# Contacts between a minibinder and a Bacteroidota metal-binding protein

Target, a metal-binding protein from Bacteroidota (possibly one domain of it): MKKYSLLIILVFIFSCKESVDKKKDIVYLSPDCGCCHDWISHMESNDFVLEKNMDANMYDIKINAGLPIDLASCHTALIKGYFIEGHVPAQDVKRLLKEAPDGIIGLTVPGMPAGINVPGMEVNNEKANFDVFAIDSNGKSSVWAHYE

Starting minibinder, 94 residues: QELKIAEKIITDNVIEVVIKAEKEEESGGYLNKLFKNVLELIKELIKEGKLVRLFFFSRKSFFGLEIKPDGTVEVIFSDSKAFEEFINKIKKLQ

Predicted complex (target, then binder):
Amino acid sequence: MKKYSLLIILVFIFSCKESVDKKKDIVYLSPDCGCCHDWISHMESNDFVLEKNMDANMYDIKINAGLPIDLASCHTALIKGYFIEGHVPAQDVKRLLKEAPDGIIGLTVPGMPAGINVPGMEVNNEKANFDVFAIDSNGKSSVWAHYE
Amino acid sequence: QELKIAEKIITDNVIEVVIKAEKEEESGGYLNKLFKNVLELIKELIKEGKLVRLFFFSRKSFFGLEIKPDGTVEVIFSDSKAFEEFINKIKKLQ
């Protein structure tokens, strides 16, 4: 009778192995967006793996994610079920994934602020004064991080 | 699917204009006619002292602009194709 216990354990070990759904983290961008590609490089240097999709309807991606359109930027990533809009620093995405706060559906850096502290937009010699906003399921924003 | 133009009053002095356009077979004058009408609307709004936030989306092209009452244009975000077409129309407003 103990033979079935060993067989059951081996079956569970194999069954738990690598059936992990490879839900890819995806970034949606236009092919001509240089700063979008620079942001992707920043994320990859910080241990993110992102599949690029340059063929999506960007309006539908942003609206279906729950992004308020007045908080839009040049690119939209879907990372572990959150939307990440625009030039969000990798550390803020890591903090989001670690804290997993109730009711938050994504982060945004609206527009394209430029400065030495904006990943993918380091186009001048000064720090930008900008916020990363968290967005809840009702589309309401709150400050997630402030940079200056 | 359809062309949609929506205006939203954000404050008394700030107007948001959202344009969603599907790519259509009518290439010959469609974007030119659309942008001409949008530019006339913007011209009227900035004459009234409004700040206009314009968001344009098509299937693969999109941009966002902020247009101040003095006529200055700031880019919120852009891709190169639809933005270049619109900016060329802005140059012809004068």

The site on the target comprised loop residues Ser30 to Cys33, Met54 to Asn57, Ile69, Asp70, Ala72 to His75, Gly111 and Met112, along with helical Met58, Tyr59, Asp60 and Lys62. All structures and binding effects here were predicted by a model, and experiments might show otherwise.

Each step made substitutions in the template, the best binder so far. The starting design had no reliably placed binding pose.

## The binder's loops and strands 4 and 5

The first step changed loop glutamate 24 to lysine and came out ahead in the prediction, becoming the template. The complex now had a credible pose, although Lys24 made no lasting contact. Replacing a negative charge with a positive one may have suited a site containing several aspartates.

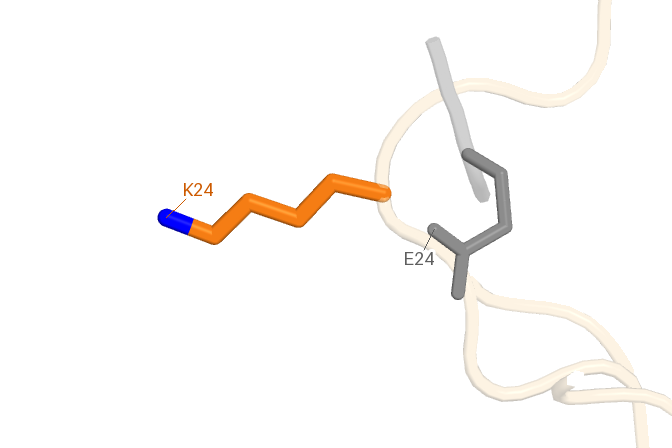
Glutamate 24 to lysine, with the old side chain gray and the new one orange; target residues, blue in these close-ups, are too distant to appear. Only one of the repeated predictions is pictured each time, with dashes for its possible hydrogen bonds; the text counts only contacts that most of the models share.

Glutamate 25 to alanine, with phenylalanine 62 to methionine, was predicted to diminish binding. The pose became uncertain. Loop residue Glu25 had made no regular contact, whereas Phe62 on strand 4 had rested against target Met58 and Cys74. Losing the ring was the likelier cause, though it was not tested separately.

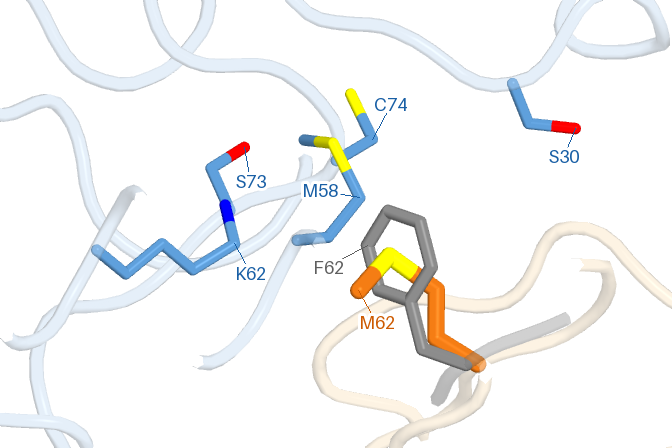
Phenylalanine 62 to methionine, with target Met58, Lys62 and Cys74.

Phenylalanine 77 to tyrosine, on strand 5, came out behind in the prediction. The phenylalanine had lain against target Ala72, Ser73, Gly111 and Met112. One added hydroxyl left this template without a dependable pose, so no new contacts could explain the result.

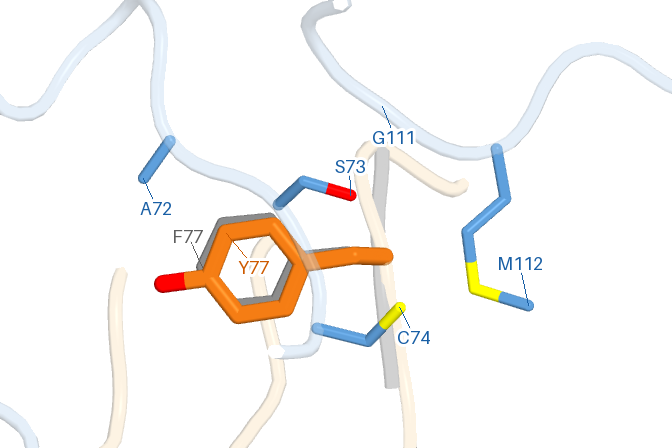
Phenylalanine 77 to tyrosine, with target Ala72, Ser73, Gly111 and Met112.

Pairing phenylalanine 62 to tyrosine with phenylalanine 77 to glutamine fell far behind in the prediction. Again the binder could not be placed with confidence. Both nonpolar contacts had been made more polar, and position 77 had lost its ring, but their shares of the effect were unknown.

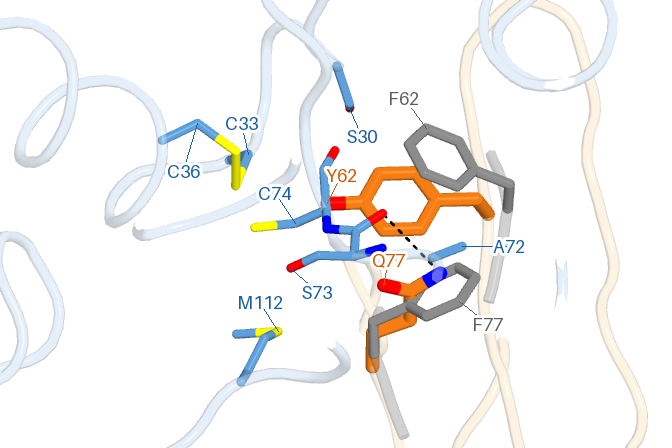
Phenylalanine 62 to tyrosine and phenylalanine 77 to glutamine, with target Ser73, Cys74 and Met112.

## Strands 3 to 5 across the site

Phenylalanine 55 to tyrosine, with isoleucine 76 to lysine, was predicted to boost binding, and both were carried forward. On strand 3, Tyr55 kept the packing against target Ile69 and Asp70, while on strand 5, Lys76 kept the backbone-to-backbone hydrogen bond with target Met112. Binder Phe62 gained target Lys62, and binder Glu16 no longer sat near the like-charged target Asp70. That relief may have helped, although binder Val18 and Lys20 lost their contacts with target Tyr59 and Asp60.

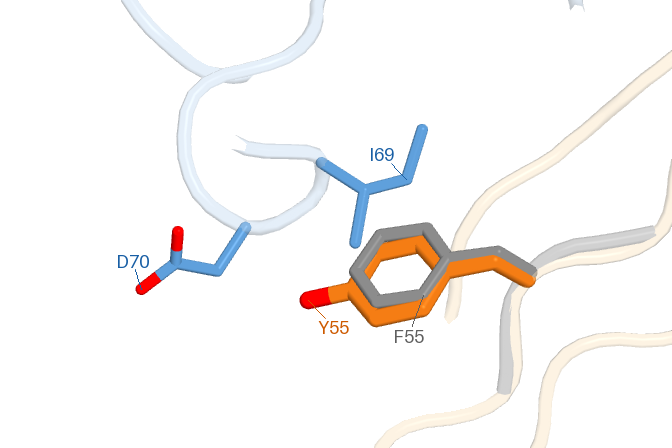
Phenylalanine 55 to tyrosine, with target Ile69 and Asp70.

Lysine 76 to phenylalanine, with aspartate 79 to tryptophan, was predicted to diminish binding greatly. No trustworthy pose remained. Loop residue Asp79 had touched and hydrogen-bonded to target Ser30, and a bulky indole plausibly could not fit there, though the change at 76 may also have contributed.

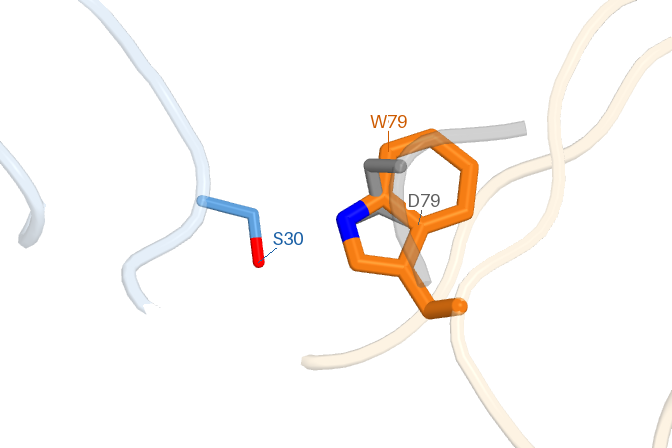
Aspartate 79 to tryptophan, with target Ser30.

Phenylalanine 57 to tyrosine, on strand 3, put the design behind in the prediction. Both rings packed against target Met58, Tyr59, Lys62 and Ile69, and the variant even gained salt bridges to target Asp55 and Asp60. The contacts did not explain the loss; perhaps the hydroxyl was costly to bury in this largely nonpolar patch.

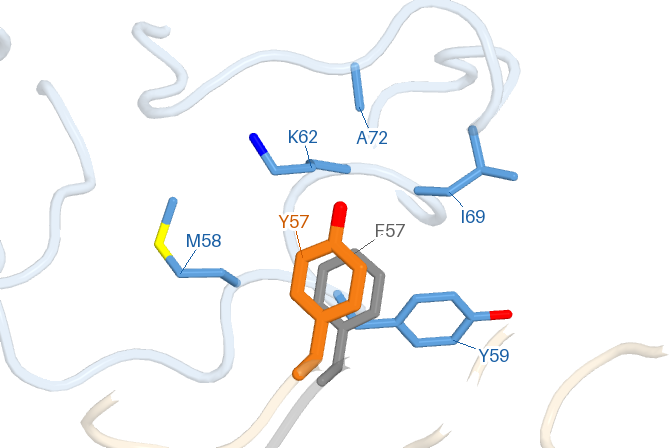
Phenylalanine 57 to tyrosine, with target Met58, Tyr59, Lys62 and Ile69.

Lysine 76 to alanine and serine 78 to threonine together came out behind in the prediction. On strand 5, the backbone bond from position 76 to target Met112 survived, and position 78 still only grazed target Cys74 and Met112. Binder Lys20 regained its salt bridge to target Asp60, leaving no evident cause among the contacts.

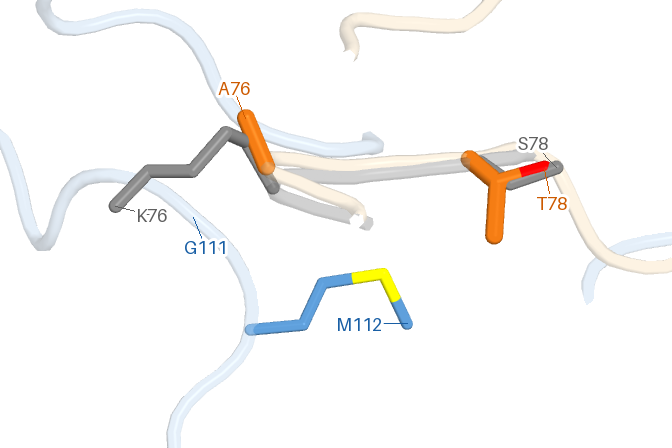
Lysine 76 to alanine and serine 78 to threonine, with target Gly111 and Met112.

Phenylalanine 57 to valine was predicted to diminish binding. Of the ring's four target partners, valine reached only Tyr59. Binder Tyr55 also lost target Asp70, and binder Phe62 lost target Cys74. Despite new packing elsewhere on target Tyr59, valine appeared too short to span the patch.

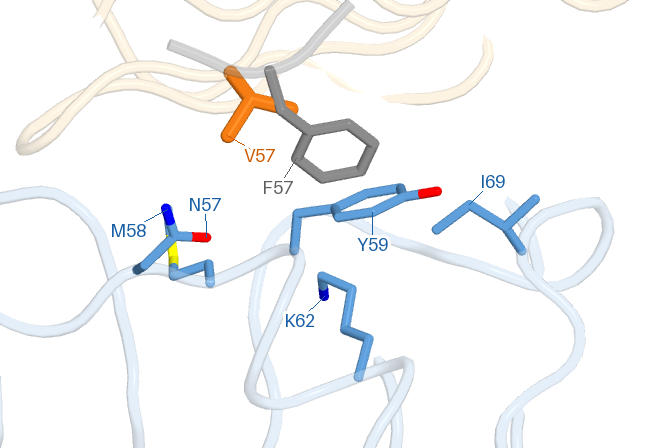
Phenylalanine 57 to valine, with target Met58, Tyr59, Lys62 and Ile69.

Phenylalanine 62 to glutamine, with phenylalanine 77 to tyrosine, came out ahead in the prediction and formed the next template. Gln62 gave up target Lys62 but kept Met58 and Cys74, adding a hydrogen bond to the Cys74 backbone. Tyr77 retained the phenylalanine's partners and also touched that cysteine. Binder Val18, Lys20 and Arg59 gained contacts, while binder Tyr55 lost target Asp70. Tyrosine 77 alone had scored worse on an earlier template, so its value probably depended on its surroundings, possibly the slimmer, polar Gln62.

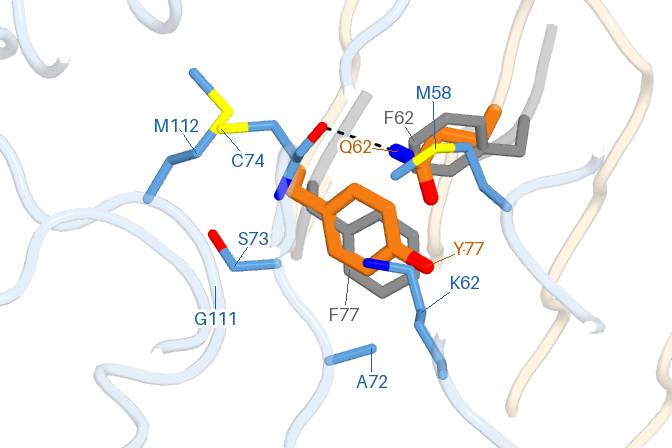
Phenylalanine 62 to glutamine and phenylalanine 77 to tyrosine, with target Met58, Ser73, Cys74 and Met112.

## The loop after strand 3

Arginine 59 to tyrosine, with lysine 81 to proline, was predicted to boost binding, and the pair entered the template. Arg59 had formed a salt bridge and a hydrogen bond with target Asp55. The tyrosine instead lay against target Ala56 and Asn57, and binder Ser61 gained a backbone hydrogen bond to target Ser30. The ring may have seated this loop better. Position 81, in helix 2, had no persistent contact either way, but an indirect effect of proline remained possible.

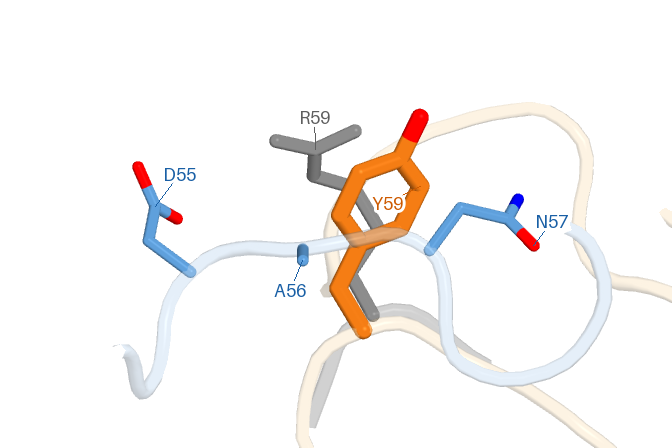
Arginine 59 to tyrosine, with target Asp55, Ala56 and Asn57.

Leucine 3 to isoleucine, with lysine 60 to asparagine, came out behind in the prediction. Position 3, on strand 1, stayed clear of the target. Asn60 still touched target Pro31, but binder residues 60, 61 and 79 all lost their hydrogen bonds to target Ser30, suggesting a shifted loop. The salt bridge from binder Lys20 to target Asp60 also disappeared.

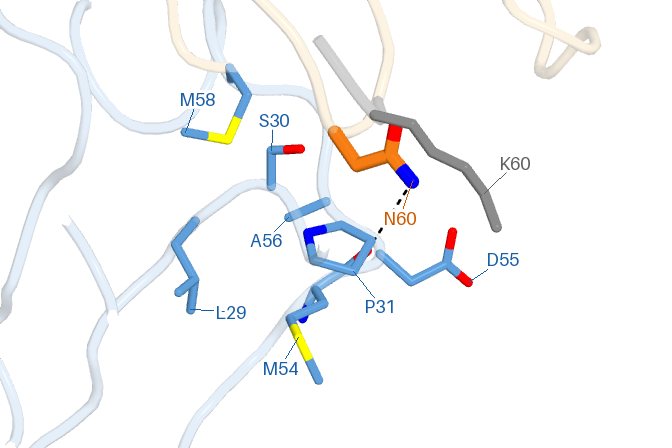
Lysine 60 to asparagine, with target Ser30 and Pro31.

Threonine 11 to glutamate and serine 58 to phenylalanine were together predicted to diminish binding. Neither residue at 11, on strand 1, engaged the target. Ser58 had brushed target Ala56 and Met58, while phenylalanine found no stable partner. Binder Lys60 replaced Lys24 in a salt bridge to target Asp55, binder Ala21 lost its backbone bond to target Asn57, and binder Tyr59 left target Ala56. The bulkier residue may have rearranged the loop.

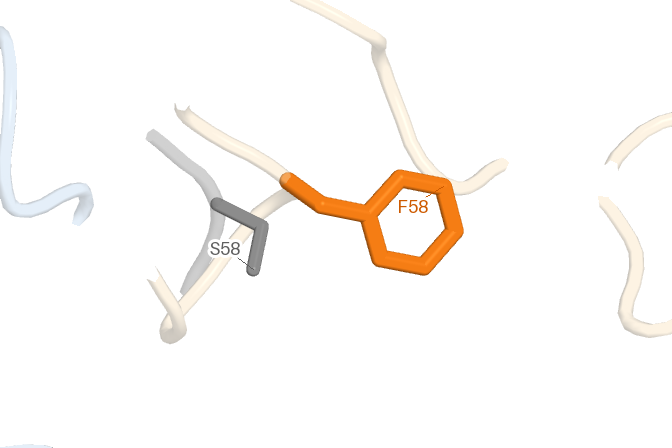
Serine 58 to phenylalanine, with no target residue near enough to draw.

Phenylalanine 57 to valine, combined with tyrosine 59 to glutamine, landed far behind in the prediction. The pose was no longer reliable after removal of two rings that had covered target Ala56 through Tyr59, Lys62 and Ile69. Valine 57 had already been unfavorable alone, so the glutamine's own cost was unclear.

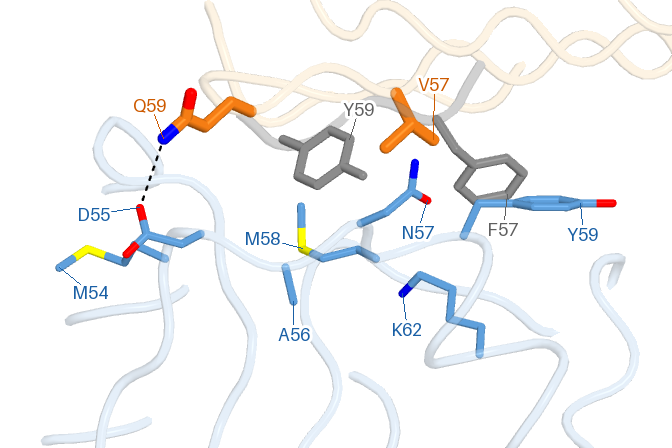
Phenylalanine 57 to valine and tyrosine 59 to glutamine, with target Ala56, Asn57, Met58 and Tyr59.

## The flanks of the interface and helix 2

Returning tyrosine 55 to phenylalanine was predicted to diminish binding. The ring kept target Ile69 and added Asp70, but binder Ala21 lost its bond to target Asn57, and binder Lys60 left target Ser30 and Pro31. This single substitution supported tyrosine here, perhaps through an effect on the overall pose, since no hydrogen bond from its hydroxyl was seen.

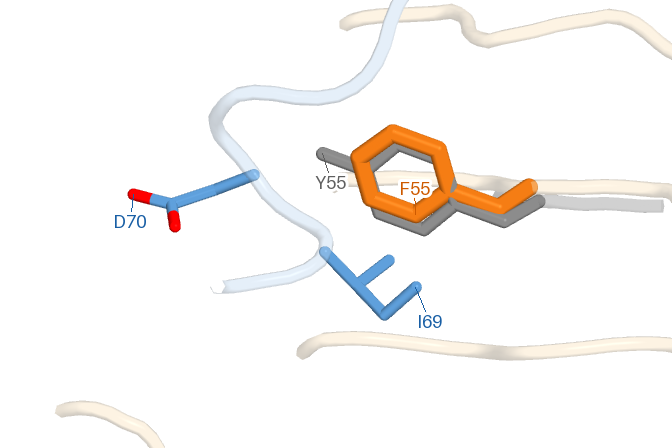
Tyrosine 55 to phenylalanine, with target Ile69 and Asp70.

Tyrosine 77 to valine, with aspartate 79 to asparagine, came out far behind in the prediction. Valine touched target Ser73, Cys74 and Met112 but missed Ala72 and Gly111. Asn79 stayed against target Cys33, exchanging the hydrogen bond to Ser30 for one to the Cys74 backbone. Binder Phe57 lost target Met58, and binder Ala21 and Ser61 lost their backbone bonds. Either substitution could have unsettled the pose.

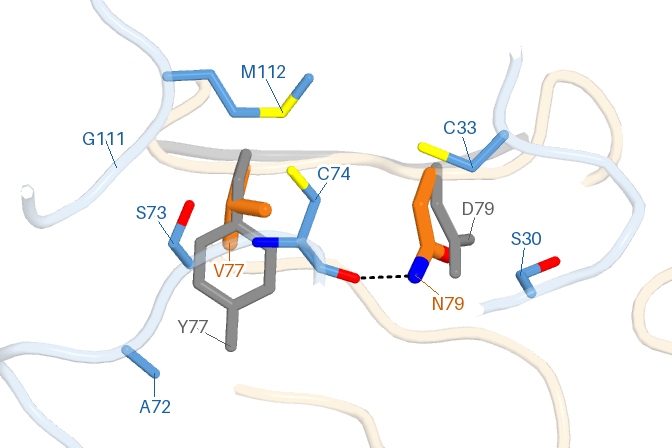
Tyrosine 77 to valine and aspartate 79 to asparagine, with target Ser30, Cys33, Ser73, Cys74 and Met112.

Glutamate 16 to leucine, on strand 2, finished about level in the prediction and was not kept. The glutamate had no consistent partner, and leucine only skimmed target Asp70. Gains elsewhere, including a salt bridge from binder Arg53 to target Asp70, apparently offset lost bonds to target Ser30, Asp55 and Asn57.

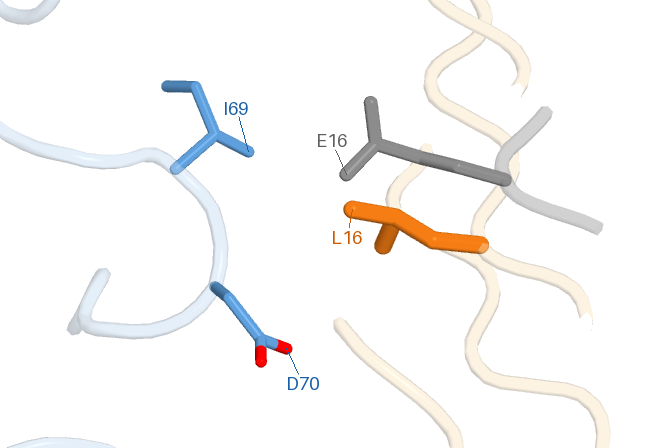
Glutamate 16 to leucine, with target Ile69 and Asp70.

Glutamate 85 to serine left predicted binding essentially unchanged, and the template stood. Neither side chain at this helix 2 position held a contact with the target.

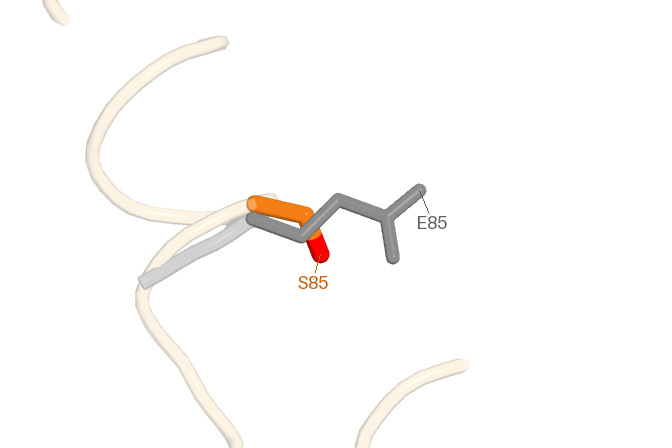
Glutamate 85 to serine, with no target residue within drawing range.

## What the predictions favored

The best design carried Lys24, Tyr55, Tyr59, Gln62, Lys76, Tyr77 and Pro81. It came out far ahead of the start in the prediction, with a confidently modelled interface.

Final sequence: QELKIAEKIITDNVIEVVIKAEKKEESGGYLNKLFKNVLELIKELIKEGKLVRLYFFSYKSQFGLEIKPDGTVEVKYSDSPAFEEFINKIKKLQ

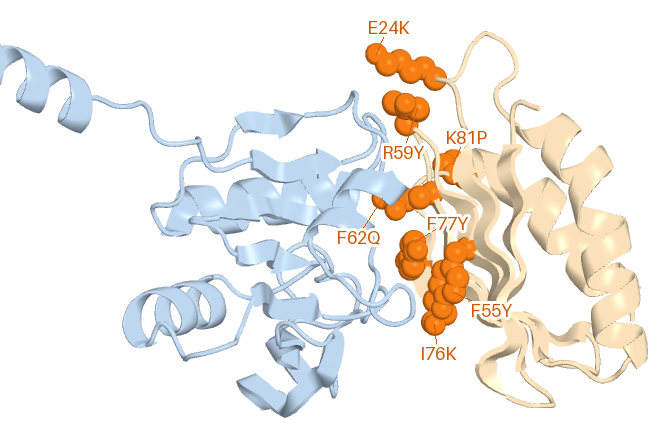
The final complex, with the target pale blue, the binder pale orange and side chains that differ from the start as orange spheres.

The predictions favored aromatic rings at four binder positions. Phe57 spanned target Met58, Tyr59, Lys62 and Ile69, and was preferred to both tyrosine and valine. Tyr55 covered target Ile69, binder Tyr59 covered target Ala56 and Asn57, and Tyr77 lay against target Ala72, Ser73, Gly111 and Met112. Tyr77 was favored only when introduced with Gln62, which combined packing with a hydrogen bond to the target Cys74 backbone.

Polar contacts surrounded these rings. Binder Lys20 and Lys24 paired with target Asp60 and Asp55, while binder Val18 and Lys20 also packed on target Tyr59. Binder Lys60, Ser61 and Asp79 hydrogen-bonded to target Ser30, and the backbones of binder Ala21 and Lys76 bonded to target Asn57 and Met112.

The predictions argued against shrinking the rings at binder positions 57, 59 and 77, adding bulk at 58 or 79, or disturbing the bonds to target Ser30. Apart from position 57, those warnings rested on paired substitutions and were less certain.